# Fitting a minibinder to a carboxymuconolactone decarboxylase-like protein

The surface this binder covers is built mostly from helices, with a loop running alongside them, and it mixes aromatic and aliphatic side chains with histidines and charged groups. It belongs to a bacterial carboxymuconolactone decarboxylase-like domain-containing protein.

Target sequence: MPETKVHDLESAPDGSKPLLENSIKSFGRLPSLHGVMAESPGLLEGYQRLHRLAIDGTAFSPDERTVVWMTVNVANACHYCVPAHTAIAHGEKIDQDIIDALRDETPLPNEKLESLRAFTLAVRDAHGRPTAEEIQRFEDAGYGTRAILDVILILAQKVMSNYTNAIFDTPTDDAFAKFAWTPKAERAA

Starting binder, 87 residues: SDDEEEEEQRELLEEIREDMEEDGVDEDDIEGAIERLERFAPDALIYLAMKFRFADAEGKKALAEALQDMDDEEVDEHIDDARYMSV

Predicted complex (target, then binder):
């Protein structure tokens, strides 16, 4: 049975060492996710670049970006990403009502944000083939081609992290512990 | 608006202080770092607070010590790095 390897600077492949140095600079510590991804320098770099593009390269507001991120994290049941992105959302001062609705899969306080969640799920669940009706409802909410493509960008980003964390059971970082989360299907009744 | 901004700044600085205290950062370094950070508005402090929150005890100590001697451009680089934390 393969053991989960959370690399540090000494153990990591040479191609990952500069990336891990940048992660430590950005965080003040090495996130466990980056330590796991570091076995594949291309995955680590790709993830870091897509994260930056999700912030700088999409037209989403901070609220909208949070909705797309958390919708995917929750739908993929990512034990690592939901707490981490909860912390990010708090740091960005996202309203608690939005955070709670995303984590608990209850109605969002805003119809436009609800349409964004619904479309994100439609694209994910159908493997990129939402119905014409689903596309129309998204467009009726005020979104266009740019937003459709930006959802795809974030879906790709979160596949990299959500699948890594699911396969390798990435240990959560202490900084995220107070935002621990259990998938809705796994909660005690 | 000015009152809300000042309150938000105060809350963020208190969060940064509490995070450093929880990880045992030396009181002199905490005070020096907080004094340095008091010149920044909440939109910058949010990212510094994220950076302090996620750093381990060694990282918090290093950042608190370094902040005391950084110029504003160097602090801005830290803010940008934190903005793009890729978790």
């Amino acid at each position: 049975m393969p053991e989960t390897k959370v690399h540090d600077l000494e153990s990591a492949p040479d191609g990952s060492k500069p990336l891990l140095e940048n992660s430590i600079k950005s965080f003040g510590r090495l996130p466990s996710l980056h330590g796991v991804m570091a076995e594949s320098p291309g995955l680590l770099e790709g993830y870091q670049r897509l994260h930056r593009l999700a912030i700088d390269g999409t037209a989403f507001s901070p609220d909208e970006r949070t909705v797309v991120w958390m919708t995917v994290n929750v739908a993929n049941a990512c034990h690592y990403c939901v707490p981490a992105h909860t912390a990010i959302a708090h740091g960005e001062k996202i309203d608690q009502d939005i955070i709670d609705a995303l984590r608990d899969e209850t109605p969002l306080p805003n119809e436009k944000l609800e349409s964004l969640r619904a479309f994100t799920l439609a694209v994910r669940d159908a493997h990129g083939r939402p119905t014409a009706e689903e596309i129309q409802r998204f467009e009726d909410a005020g979104y266009g081609t740019r937003a459709i493509l930006d959802v795809i960008l974030i879906l790709a980003q979160k596949v990299m992290s959500n699948y890594t964390n699911a396969i390798f059971d990435t240990p959560t970082d202490d900084a995220f512990a107070k935002f621990a989360w259990t998938p809705k299907a796994e909660r005690a009744a | 608006s000015d009152d809300e901004e000042e309150e938000e700044q105060r809350e963020l600085l208190e969060e940064i202080r509490e995070d450093m205290e929880e990880d045992g950062v030396d009181e002199d370094d905490i005070e020096g770092a907080i004094e340095r950070l008091e010149r920044f508005a909440p939109d910058a402090l949010i990212y510094l607070a994220m950076k302090f929150r996620f750093a381990d005890a060694e990282g918090k100590k290093a950042l608190a010590e370094a902040l005391q001697d950084m110029d504003d451009e160097e602090v801005d680089e830290h803010i940008d790095d934190a903005r793009y934390m890729s978790v």

All structures and outcomes here come from computer models, not measurements. Each variant is made from the best design so far, called the reference, and compared with it. Substitutions always refer to the binder.

## The binder's tail and third helix

In the G59A and Y84G variant, the interaction with the target is predicted to be preserved. The binder's Y84 lies against target R52, I55 and D56 and hydrogen-bonds to D56, whereas glycine only grazes the surface. Meanwhile A59 settles against target G28, binder D80 gains a salt bridge to target R52, and binder F54 gains a backbone hydrogen bond to target R29. Gains may offset losses, and the starting design remains the reference.

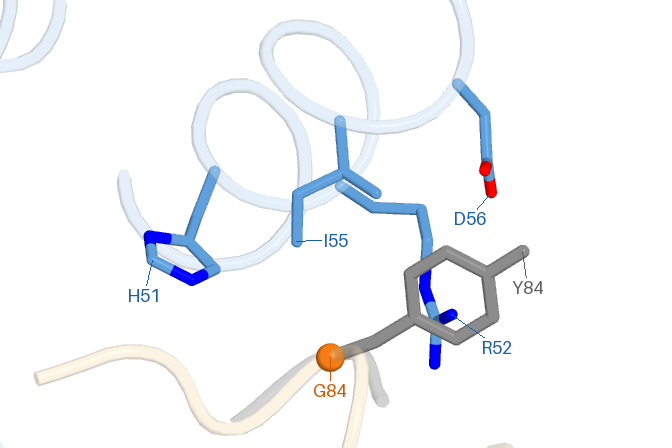
Y84G beside target H51, R52, I55 and D56, with the old side chain gray, the new residue orange and target residues blue. These views use one predicted model apiece and draw its polar contacts as dashes; the discussion ignores those that don't recur across predictions.

The pair E8Q and M85N is predicted to underperform the reference by a wide margin. In the reference, binder E8 on the first helix forms a salt bridge with target K93, while binder M85 rests on target F27 and hydrogen-bonds through its backbone to target H51. The variant gives up both a charge and a hydrophobic side chain, but it has no reliable modelled pose to show which loss matters.

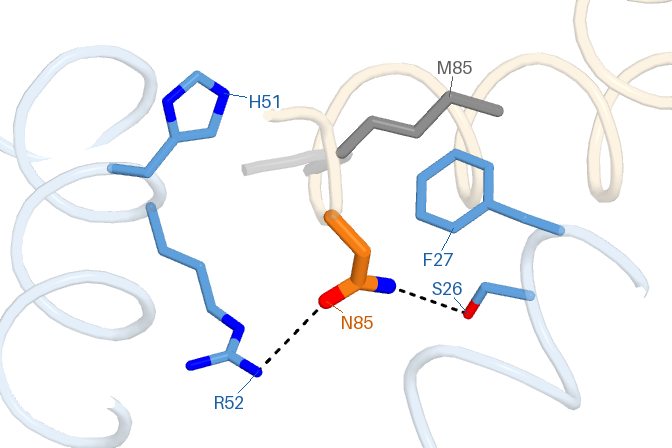
M85N with target S26, F27, H51 and R52.

With Y47H and M85N, the binder is expected to bind more loosely than the reference. Binder Y47 only brushes target E92, and histidine finds no lasting contact. N85 keeps methionine's contacts with target F27 and H51, so the contacts alone do not explain the decline. A polar amide may be a poorer neighbor for an aromatic ring, although neither variant tests M85N alone.

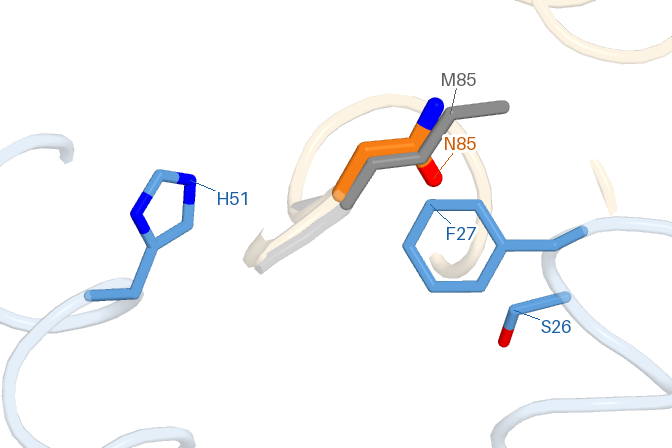
M85N with target S26, F27 and H51.

Together, E8D and F54L are predicted to disfavor complex formation. The shorter aspartate loses the salt bridge to target K93. Binder F54, at the end of the third helix, nestles against target F27, A175 and F176; leucine keeps only F176 and adds a backbone hydrogen bond to target R29. Either the lost charge pair or the reduced aromatic packing could be responsible.

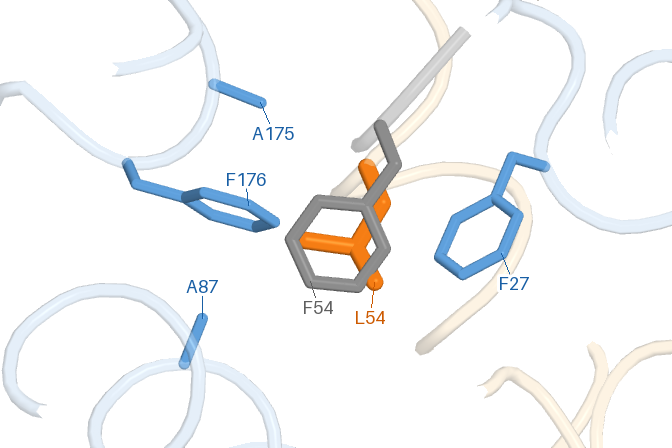
F54L among target F27, A87, A175 and F176.

In the A55Q and M85L variant, the modelled interaction is weakened. Binder A55, in the loop after the third helix, sits against target G28, and glutamine trades that fit for a hydrogen bond to the backbone of target F27. L85 retains the contacts with target F27 and H51. The loop may prefer a small residue, or branched leucine may fit less well than methionine.

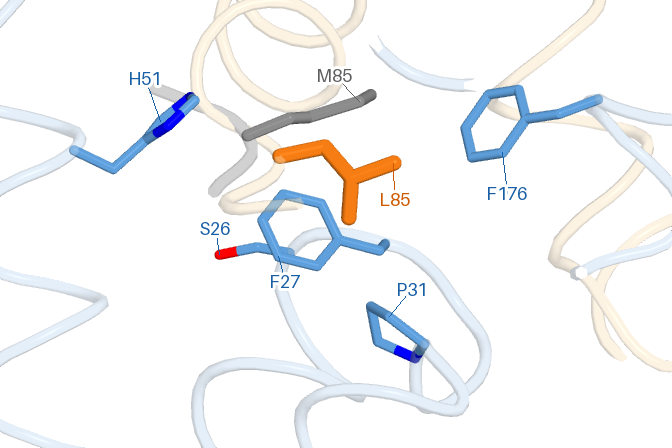
M85L near target S26, F27, P31, H51 and F176.

The combination of D81Q and S86L also falls short of the reference in the predictions. Binder position 81 stays against target S26. Binder S86 hydrogen-bonds to target H34 through both backbone and side chain, and leucine, lacking a hydroxyl, keeps only the backbone bond. That loss plausibly contributes, despite a new salt bridge from binder R83 to target D56.

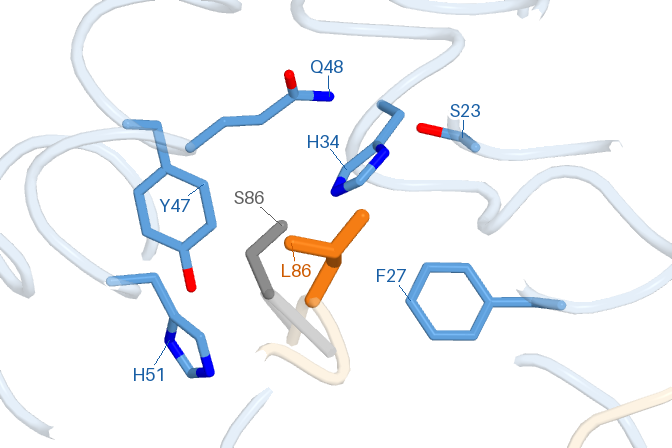
S86L among target F27, H34, Y47, Q48 and H51.

## Around the target's aromatic patch

With L48M and D76F, predicted binding is on par with the reference. These positions, in the binder's third and fifth helices, make no persistent contact with the target before or after, which probably explains their tolerance. Neither substitution is carried forward.

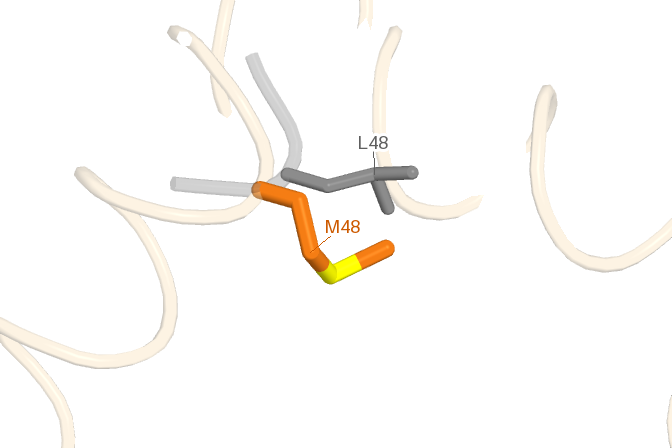
L48M, with no target residue close enough to be drawn.

I46L with F54H is expected to disfavor complex formation. Binder position 46 shifts from target G91 to K93. H54 still touches target A175 and F176, but leaves F27 for R29 and P31. Histidine is a smaller, more polar ring, and like leucine it loses target F27, suggesting that phenylalanine's size and hydrophobicity suit this patch.

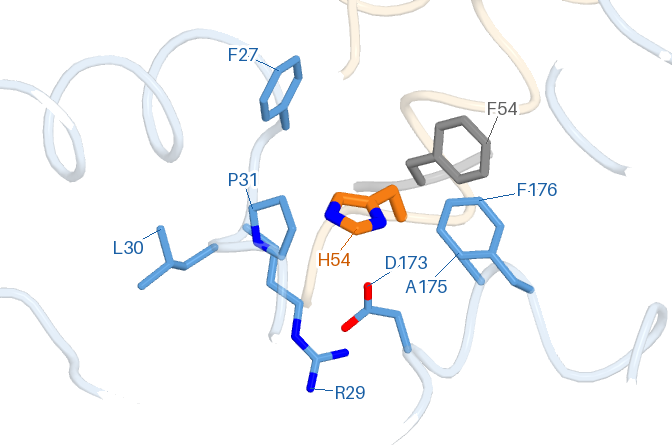
F54H among target F27, R29, P31, A175 and F176.

In the M85F and S86N variant, the computed interaction is weakened. N86 reproduces serine's contacts, including the hydrogen bonds to target H34. F85 stays on target F27 but loses the backbone bond to target H51, perhaps because the bulky ring displaces the tail. The starting design is still the reference.

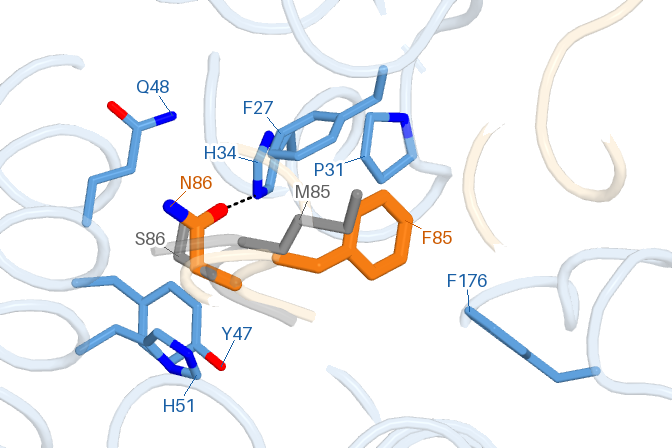
M85F and S86N with target F27, H34, Y47, Q48 and H51.

## The target's helix end and loop, from N22 to R29

The pair E73D and D81Y is predicted to outperform the reference. Binder position 73 has no stable target contact in either form. Where binder D81 merely touches target S26, tyrosine spreads over N22 and K25 and makes a backbone hydrogen bond to S26. Binder M85 also reaches target I88, though some packing is lost elsewhere. Tyrosine's broader coverage is a plausible explanation, but the substitutions are not separated. Both enter the new reference.

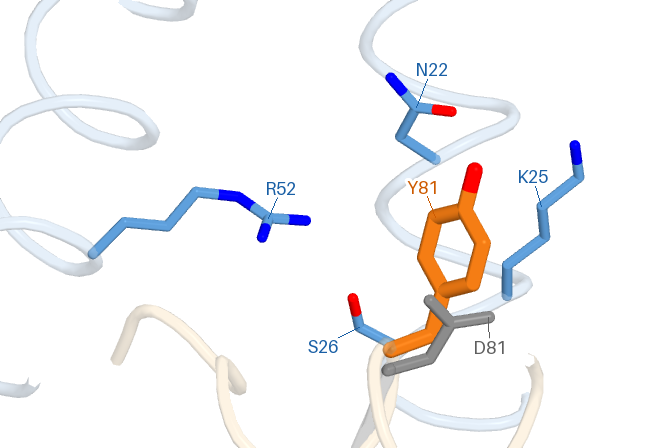
D81Y with target N22, K25, S26 and R52.

With D56N and Y81N, the binder is expected to be looser than this new reference. Binder position 56 stays against target R29, but loses the negative charge that complements arginine. N81 touches only target S26, much as aspartate does, and binder K51 moves its hydrogen bond from the backbone of target K25 to that of S26. Short side chains at position 81 seem to cover this helix end poorly. The variant is set aside.

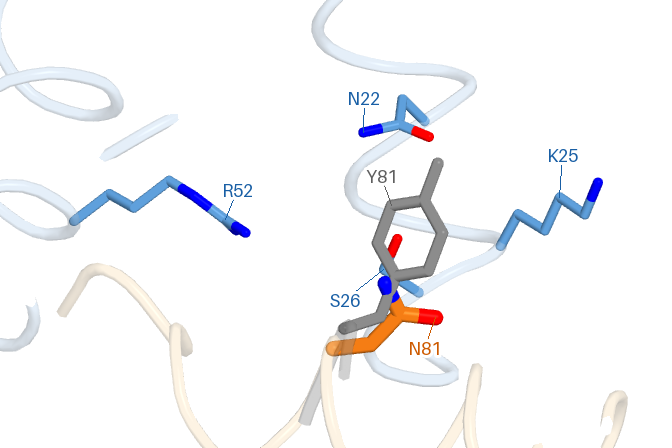
Y81N with target N22, K25, S26 and R52.

K51L with F54L is predicted to disfavor complex formation strongly. In the reference, binder K51 donates a hydrogen bond to the backbone of target K25, and binder F54 now lies against target A87, I88 and F176. Leucine side chains offer neither a donor nor an aromatic face. Weakening two nearby anchors could explain the large drop, but the variant cannot be placed on the target with confidence.

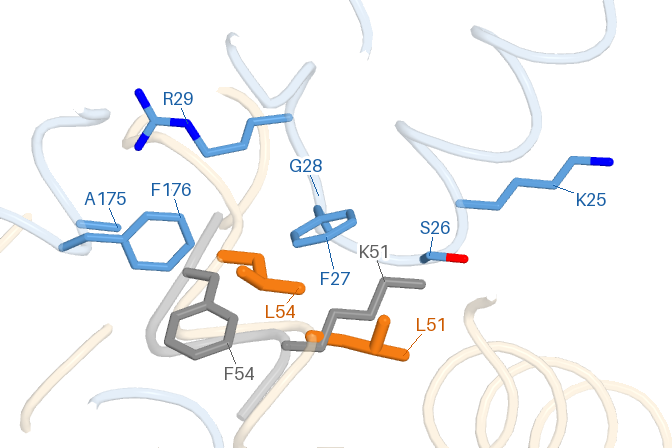
K51L and F54L laid onto the earlier design's pose, near target K25, F27, R29 and F176.

The set I46K and K51R outperforms the reference in the predictions. Binder position 46 only skims the target, near G91, before and after. R51 keeps the hydrogen bond to the backbone of target K25 and adds packing against F27 and G28. Arginine's flat guanidinium group can both donate hydrogen bonds and cover surface, which may be the advantage, although K46 near target E92 could also help. Both are carried forward.

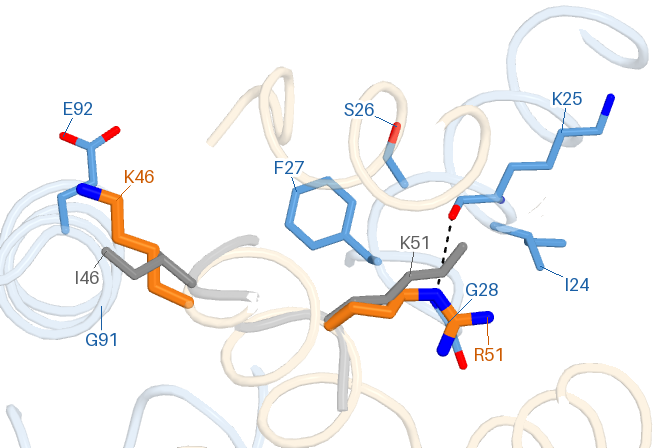
I46K and K51R with target K25, F27, G28, G91 and E92.

## The binder's fifth helix and loops

In the D76Y and M85P variant, the predicted interaction is strengthened. Binder position 76 still makes no sustained contact. P85 gives up target S26 but retains F27, I88 and the backbone hydrogen bond to H51. Further along the tail, binder S86 picks up target Q48, and binder V87 gains target P31 and Y80 while losing H85. Proline restricts the backbone and may hold the tail in a suitable shape, though Y76 could contribute indirectly. This variant becomes the reference.

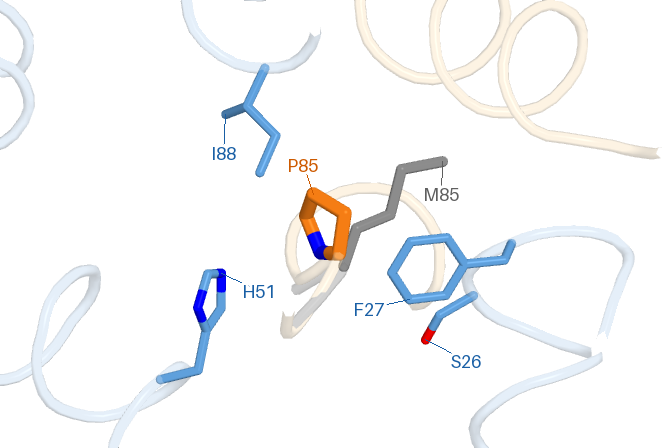
M85P with target S26, F27, H51 and I88.

With D56L and Y81F, the binder is expected to be far looser than the reference. Leucine removes the negative charge beside target R29, and phenylalanine removes the hydroxyl from the ring lying on target K25. No dependable pose emerges, so the contacts cannot show which polar group matters. Neither substitution is kept.

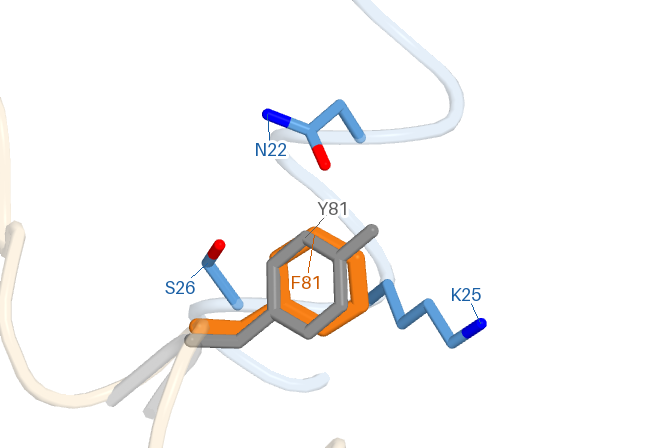
Y81F with target N22, K25 and S26.

## The whole interface

The best design carries I46K, K51R, E73D, D76Y, D81Y and M85P. It is predicted to be far better than the start, and its interface is modelled with confidence.

Final sequence: SDDEEEEEQRELLEEIREDMEEDGVDEDDIEGAIERLERFAPDALKYLAMRFRFADAEGKKALAEALQDMDDDEVYEHIDYARYPSV

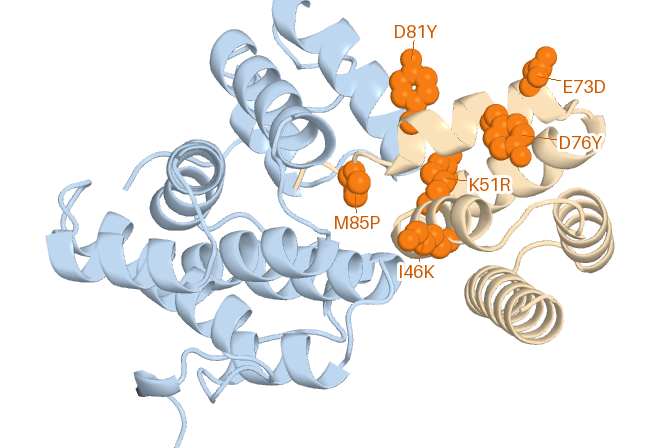
The final complex, with the target pale blue, the binder pale orange and side chains that differ from the start as orange spheres.

The predictions favor a binder that surrounds target F27 with phenylalanine at position 54, arginine at 51 and proline at 85, while tyrosine at 81 covers the neighboring helix end. They also favor keeping a small residue at 55, aspartate at 56 beside target R29, and serine at 86 bonded to target H34. The binder's terminal V87, never varied, sits among hydrophobic target residues. Binder positions 48, 76 and 84 appear more forgiving.

The changes to avoid are leucine or histidine at 54, leucine at 51, asparagine, leucine or phenylalanine at 85, larger residues at 86, and removing the polar groups at 56 and 81 together. Because every variant carries a pair of substitutions, each single-position preference remains an inference.